The target is a DUF424 family protein from Methanomicrobium, and the binder is a nanobody of 113 residues.

Target sequence: MYLKIYRIDGIEKIVAACDQELINKTISEGDIEITVSDKFYGTDIATEDELIGALNRVNNANLVGKRVISIASKCGAISEENCLYINGIPHIQIL

Starting nanobody: QVQLVESGGGLVQPGRSLRLSCAASGYEALVGPLAWYRQAPGKQRELVASINFDGLKNYADSVKGRFTISRDNGKNTVYLQMNSLKPEDTAVYYCNVLGTDYWGQGTQVTVSS

Modelled complex:
Amino acid sequence: MYLKIYRIDGIEKIVAACDQELINKTISEGDIEITVSDKFYGTDIATEDELIGALNRVNNANLVGKRVISIASKCGAISEENCLYINGIPHIQIL
Amino acid sequence: QVQLVESGGGLVQPGRSLRLSCAASGYEALVGPLAWYRQAPGKQRELVASINFDGLKNYADSVKGRFTISRDNGKNTVYLQMNSLKPEDTAVYYCNVLGTDYWGQGTQVTVSS
């Protein structure tokens, strides 16, 4: 999976993570469209433990994909019932 | 280091349009979800619209169909196109990095005959 952590004023503030196969794809259903851009999610491959660690340190996150969402749900960062599903692909923004 | 600067407010007649801009400095501020809030005199600040970096948008029911949020990542700028303005849209409009305490100074919008 891809994982990027963004800093604001030197402090980790935003986590972006996506399933590896989704990178640079556009996902759409009806009027909803998202692009899983490598400009936001980065190109750095991360482990499950690295994602869990990032979610424990940072509350603001943008997660897309079944694998990333499953890991975040299992570690208690999200509930899958709160995800937006776009053509069967889960997306959630944690604030 | 992070700054958000709103512009484009003014006095307009009902039914007219305005376009607000939020210029972000500090590269990291633009990658987060950005939002427009507004606060009318004597009221609580309310969410108007938000946009994620991946393009997902959200609107308050009171502005759906009239307001459009957009993002130019190349210019670190978020816009709010406000069409069919009503007197109840009168407020100070604030830009925010959603889910954080990073706010702009606000821009006044007044819709009056």

The site lies mostly on the target's strands, where hydrophobic I8, I14, I34 and L84 mix with Y6 and polar T35, N60, N62, H91 and Q93. The target also contributes helical F40 and Y41 and loop residues D9 and L95.

Numbering is sequential along each chain and follows no antibody scheme. From here on, residues belong to the nanobody unless marked as the target's. All structures and outcomes come from computation, and none was measured in a lab.

## Two isoleucines

What do L56->I in CDR2 and L98->I in CDR3 do? The variant ranks far below the starting design. L56 originally rests against target I34 and L84, while L98 meets target L95 and hydrogen-bonds through its backbone to target N60. Isoleucine branches closer to the backbone and may fit poorly, but the model finds no reliable pose to test that idea.

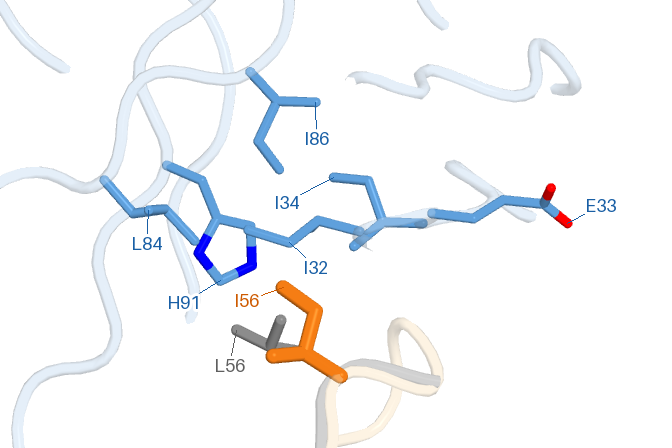
L56->I overlaid on the earlier pose near target I34, L84 and H91, with the old side chain gray, the new one orange and target residues blue. Only one of the repeated predictions is pictured each time, with dashes for its possible hydrogen bonds; the text follows the consensus of the predictions, so the two can differ.

## Tyrosine at 99

How does G99->Y fare in CDR3? It badly underperforms the start in silico. G99 only grazes target N60 and L95, and with tyrosine the complex cannot be placed confidently. The loop may need glycine's small size or backbone freedom.

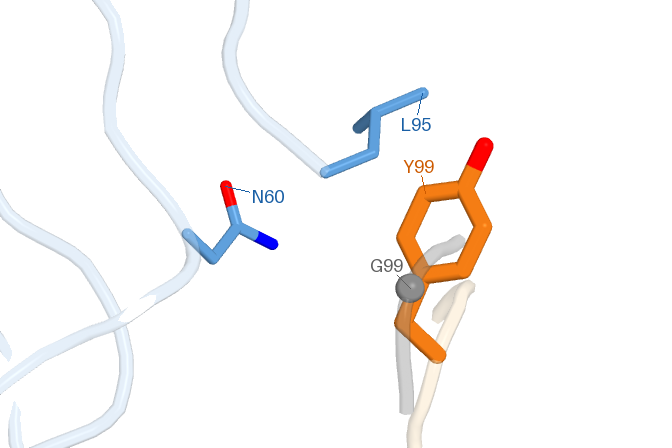
G99->Y with target N60 and L95.

## Asparagine at 55

What about G55->N in CDR2? This variant ranks higher and becomes the current lead. Both residues merely brush target E33, and N52 loses its hydrogen bond to target Q93, so the contacts do not explain the gain.

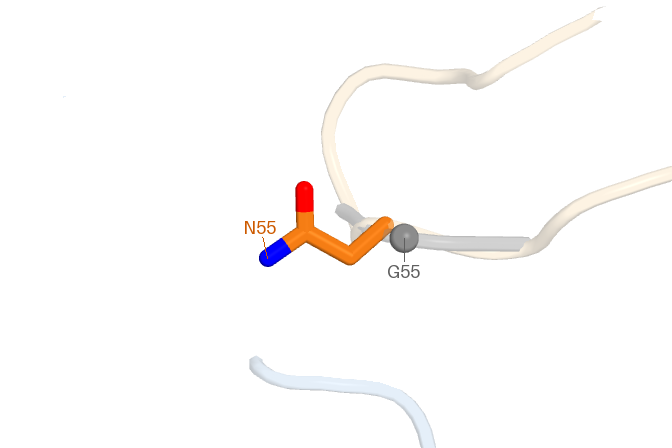
G55->N, with no target residue close enough to draw.

## Histidine at 53

What happens with F53->H in CDR2? By the model, the variant is far less likely to bind. In the current lead, F53 nestles among target Y6, I14, A16, F40 and N62. Histidine keeps only target F40, and D54 stops packing against target Y41. The smaller, more polar ring probably fills this largely hydrophobic patch less well.

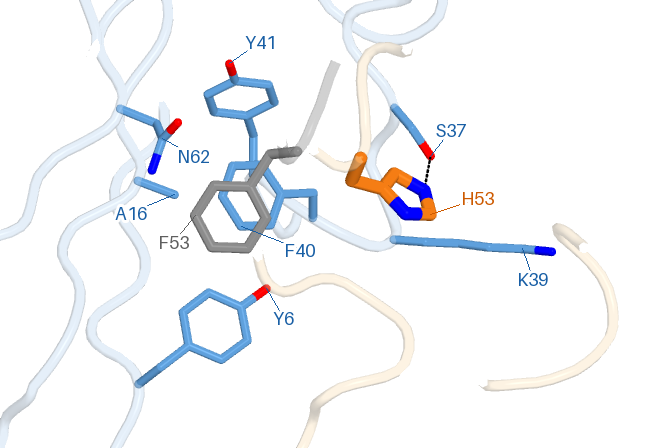
F53->H with target Y6, A16, F40, Y41 and N62.

## Position 53 with CDR3

How do F53->L, V97->L, L98->K and Y102->W work together? They rank far below the current lead. The mutations replace the ring at target F40, a valine skimming target I8 and I14, the leucine at target L95 and a tyrosine hydrogen-bonded to target D9. With no dependable pose, the cause stays open.

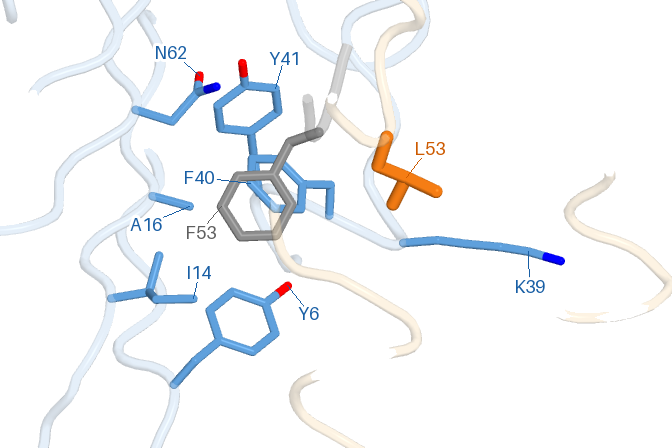
F53->L with target Y6, I14, A16 and F40.

## Rings at 31 and 53

What if V31->F in CDR1 accompanies F53->H? The pair underperforms heavily in silico. F31 presses against target Y6 and F40, which valine hardly reached, but H53 exchanges phenylalanine's broad contacts for target F40 and Y41 alone. D54 also loses its hydrogen bonds to target T35 and Y41, suggesting that the added packing cannot make up for a disturbed CDR2.

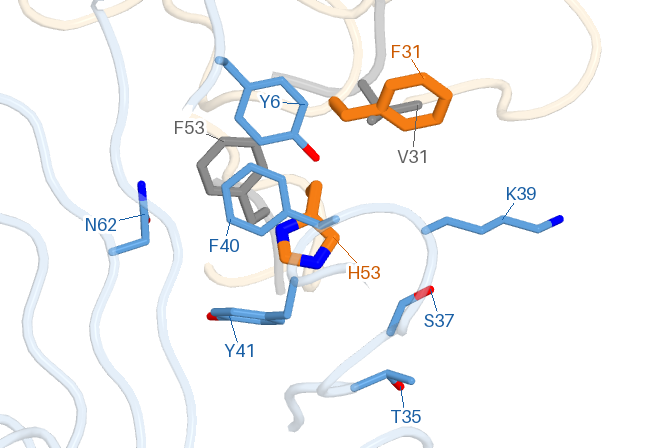
F53->H and V31->F with target Y6, T35, F40 and Y41.

## Positions 98 and 102

Where do L98->E and Y102->M leave the design? It ranks far lower, with no trustworthy pose. Glutamate brings a charge to where leucine met hydrophobic target L95. Methionine removes the tyrosine that lay against target I8 and hydrogen-bonded to target D9. Either change could be responsible.

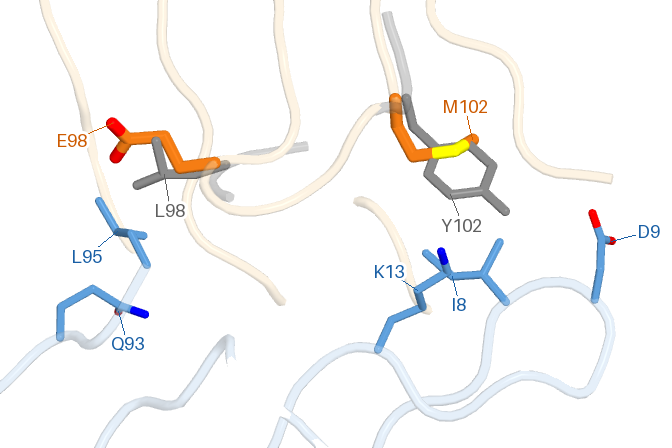
L98->E and Y102->M with target I8, D9 and L95.

## All three loops

What comes of V31->P, F53->H, L56->F and G99->Y? Predicted binding becomes far less likely, and the model cannot settle on a pose. F53->H and G99->Y each hurt alone, so this says little about proline near target Y6 or a larger side chain at target I34 and L84.

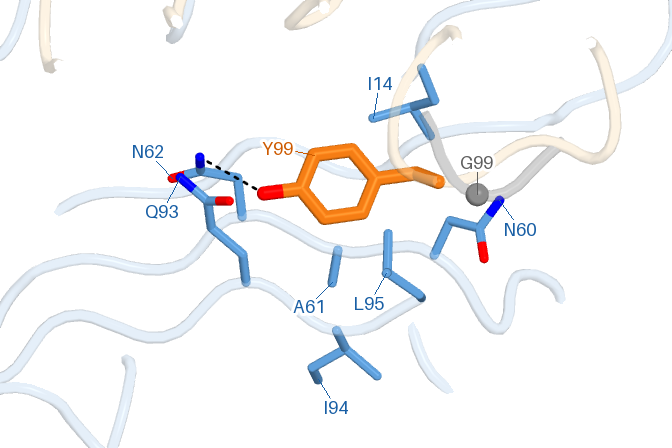
G99->Y with target I14, N60, Q93 and L95.

## Leucines in CDR2, polar groups in CDR3

How do F53->L, D54->L, L98->T and Y102->Q fare? The variant falls far down the ranking, without a credible pose. D54 hydrogen-bonds to target Y41, N62 and H91, which a leucine side chain cannot do. That is a plausible cost, although the other mutations also replace interface residues.

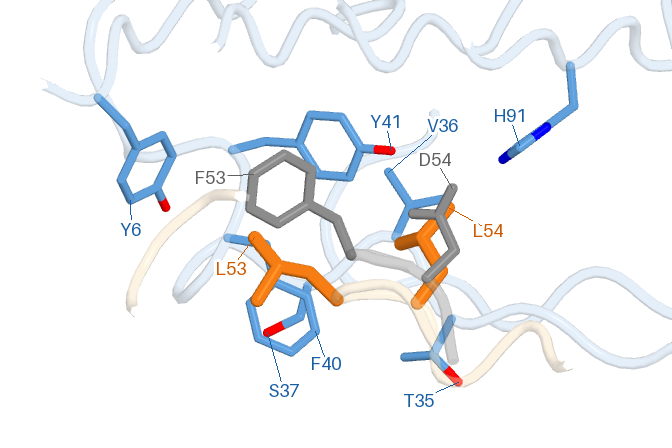
D54->L and F53->L overlaid on the earlier pose, with target T35, F40, Y41 and H91.

## Two adjacent pairs

And F53->M and D54->T, combined with L98->H and G99->L? These also underperform by a wide margin in silico. Threonine may not reach aspartate's partners, and leucine may crowd the glycine position near target N60 and L95. The pose is too uncertain to confirm either.

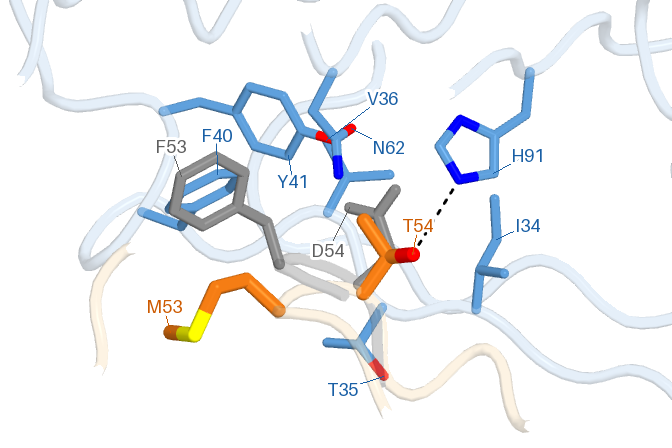
D54->T and F53->M with target I34, F40, Y41 and N62.

## Positions 31, 53, 54 and 97

What do V31->M, F53->H, D54->N and V97->I do together? They outperform the current lead in silico, and all four are carried forward.

The pose shifts. The longer M31 reaches target I8 and I14, and its backbone hydrogen-bonds to target N60. N54, a neutral counterpart of aspartate, keeps the bonds to target T35, Y41 and N62, loses the one to target H91 and adds one to target T35's backbone. H53 contacts just target F40, and I97 has no steady partner.

Elsewhere, E28, L30 and P33 gain packing, while V2 and Y102 leave target I8 and L98 loses its bond to target N60. Since F53->H hurt alone, its companions apparently compensate, but none can take individual credit.

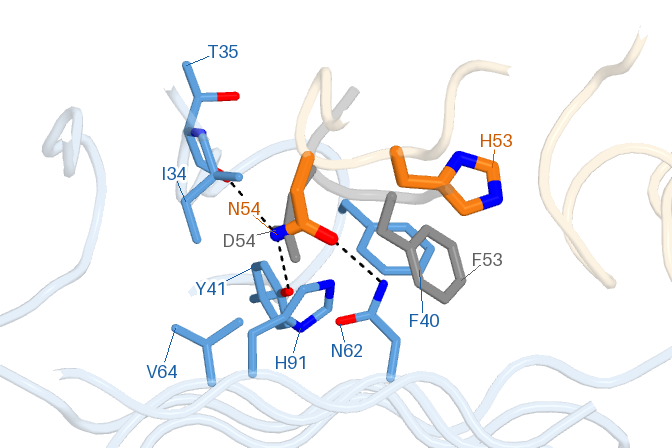
D54->N and F53->H with target T35, F40, Y41 and N62.

## Phenylalanine at 98

What does L98->F change? The ranking stays about level, so the current lead stands. Where leucine now only skims target L95, F98 packs against it and regains the backbone bond to target N60. As the pose moves, V2 gains target I8 and D9, while M31 trades target I8 and I14 for target Y6. Gains and losses may cancel.

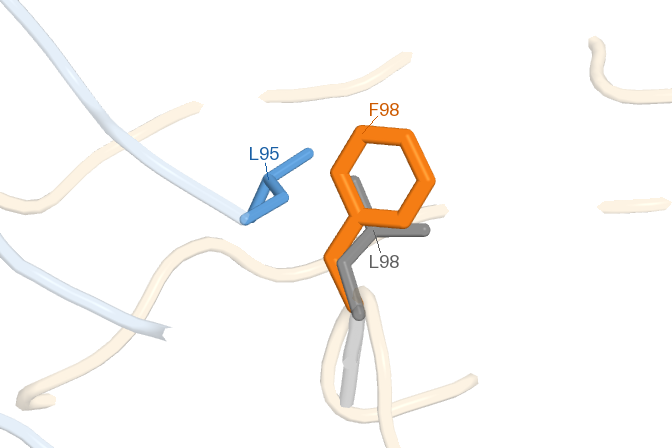
L98->F beside target L95, with the old binder overlaid on the new pose.

## Positions 27 and 56

How does the design respond to Y27->N in CDR1 and L56->K? It is much less likely to bind, by the model, and has no reliable pose. Y27 lay against target I8, and L56 against target I34 and L84. Polar or charged replacements probably suit those hydrophobic partners poorly.

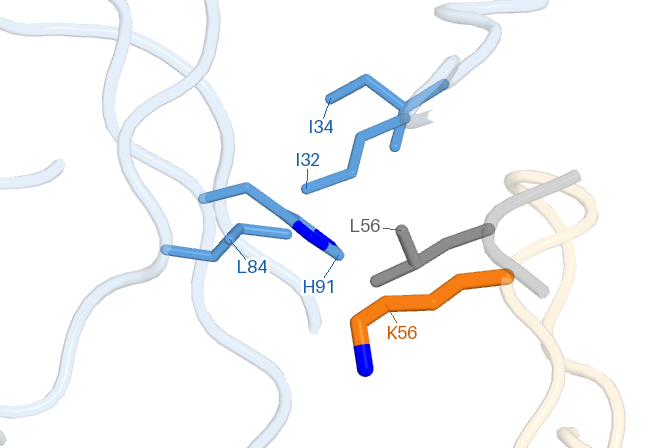
L56->K with target I32, I34, L84 and H91.

## Prolines and reversions

What follows from M31->P, H53->F, N54->P and N55->G? The variant ranks lower. In a shifted pose, P31 loses methionine's contacts with target I8, I14 and N60. F53 meets target K39 and F40, and G55 remains peripheral. P54 gains packing and keeps the backbone pairing with target T35, but gives up the hydrogen bonds to target Y41 and N62. The losses at the prolines may outweigh the gains.

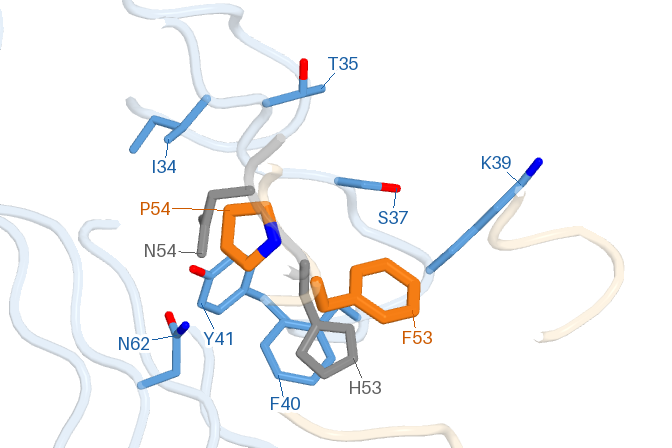
N54->P and H53->F with target T35, F40, Y41 and N62.

## Isoleucine at 33

What is the effect of P33->I in CDR1? It underperforms sharply in silico. Both residues contact target Q93 and L95, but L30 loses target Y6, and M31 picks up that residue while losing target I8 and N60. Proline's rigid backbone may help position the surrounding loop.

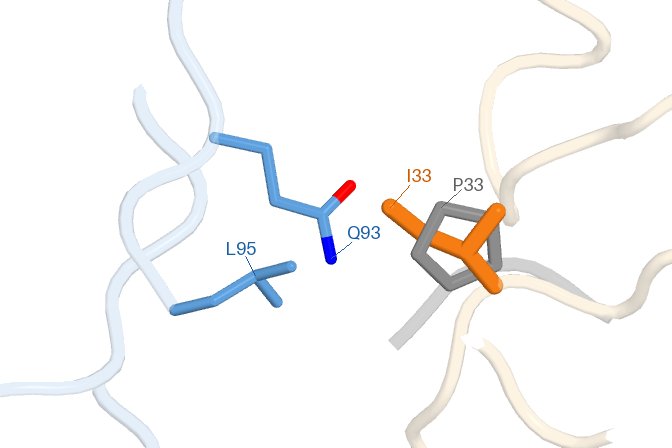
P33->I with target Q93 and L95.

## Rings at 53 and 98

How do H53->F and L98->H fare together? The pair ranks higher and becomes the current lead. F53 packs against target F40, as histidine did. H98 makes fuller contact with target L95 and restores the backbone bond to target N60. The pose shifts, bringing V2 onto target I8 and D9 at the expense of some CDR1 packing.

L98->F made similar contacts without a gain, so the more hydrophobic ring at 53 may contribute, though neither mutation is tested alone here.

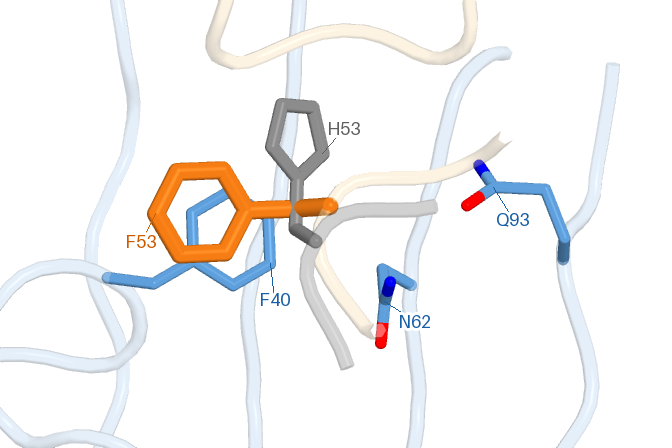
H53->F with target F40, N62 and Q93.

## Positions 33 and 102

What do P33->N and Y102->R bring? The model rates binding as far less likely. N33 hydrogen-bonds to target Q93, and R102 forms a salt bridge with target D9. However, proline's packing against target N60, Q93 and L95 disappears, as does tyrosine's against target I8 and D9. The new polar links seem a poor exchange.

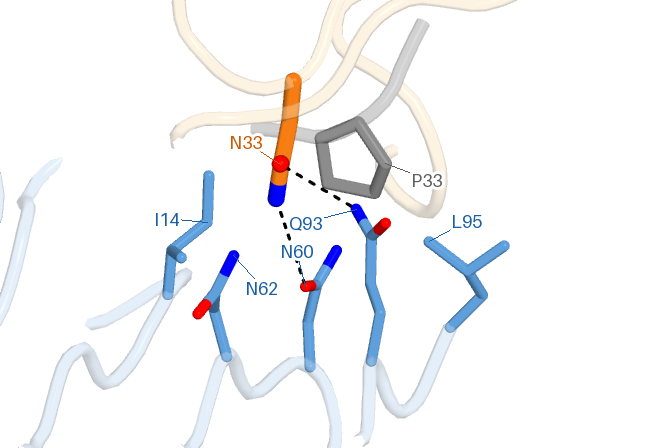
P33->N with target N60, Q93 and L95.

## Serine and glutamine in CDR2

Where do F53->S and L56->Q land? They rank far below the current lead. With the pose shifted, S53 still touches target F40 and hydrogen-bonds to target N62. Q56 keeps target I34 and bonds to target H91, but loses target L84. The added hydrogen bonds probably fail to replace buried hydrophobic surface.

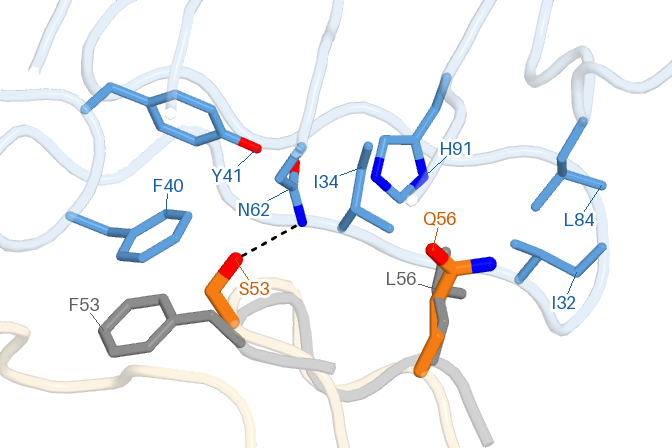
L56->Q and F53->S with target I34, F40, N62, L84 and H91.

## What this target wants

The best design is the variant that adds H53->F and L98->H. It ranks far above the start, has a confidently predicted interface, and differs from the start by V31->M, D54->N, G55->N, V97->I and L98->H.

Final sequence: QVQLVESGGGLVQPGRSLRLSCAASGYEALMGPLAWYRQAPGKQRELVASINFNNLKNYADSVKGRFTISRDNGKNTVYLQMNSLKPEDTAVYYCNIHGTDYWGQGTQVTVSS

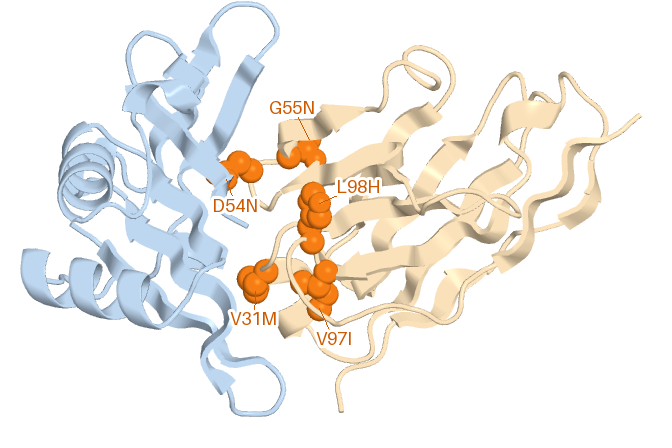
The final complex, with the target pale blue, the binder pale orange and side chains that differ from the start as orange spheres.

The predictions favor hydrophobic packing around a polar anchor. M31 lies against target Y6 and F40, F53 against target F40, L56 against target I34, L84 and H91, and P33 against target N60, Q93 and L95. The anchor is position 54, where asparagine or aspartate hydrogen-bonds to target T35, Y41 and N62. Asparagine is also favored over glycine at 55, for no evident reason.

In CDR3, the model accepts leucine, phenylalanine or histidine at 98 beside target L95, depending on the surrounding sequence. Y102, helped by framework V2, covers target I8 and hydrogen-bonds to target D9.

The predictions argue against tyrosine at 99, isoleucine at 33 and histidine at 53 on its own. Every replacement of L56 or Y102 also ranks far lower, though always alongside other mutations. Across this site, the model favors keeping hydrophobic contacts over trading them for a new hydrogen bond or salt bridge.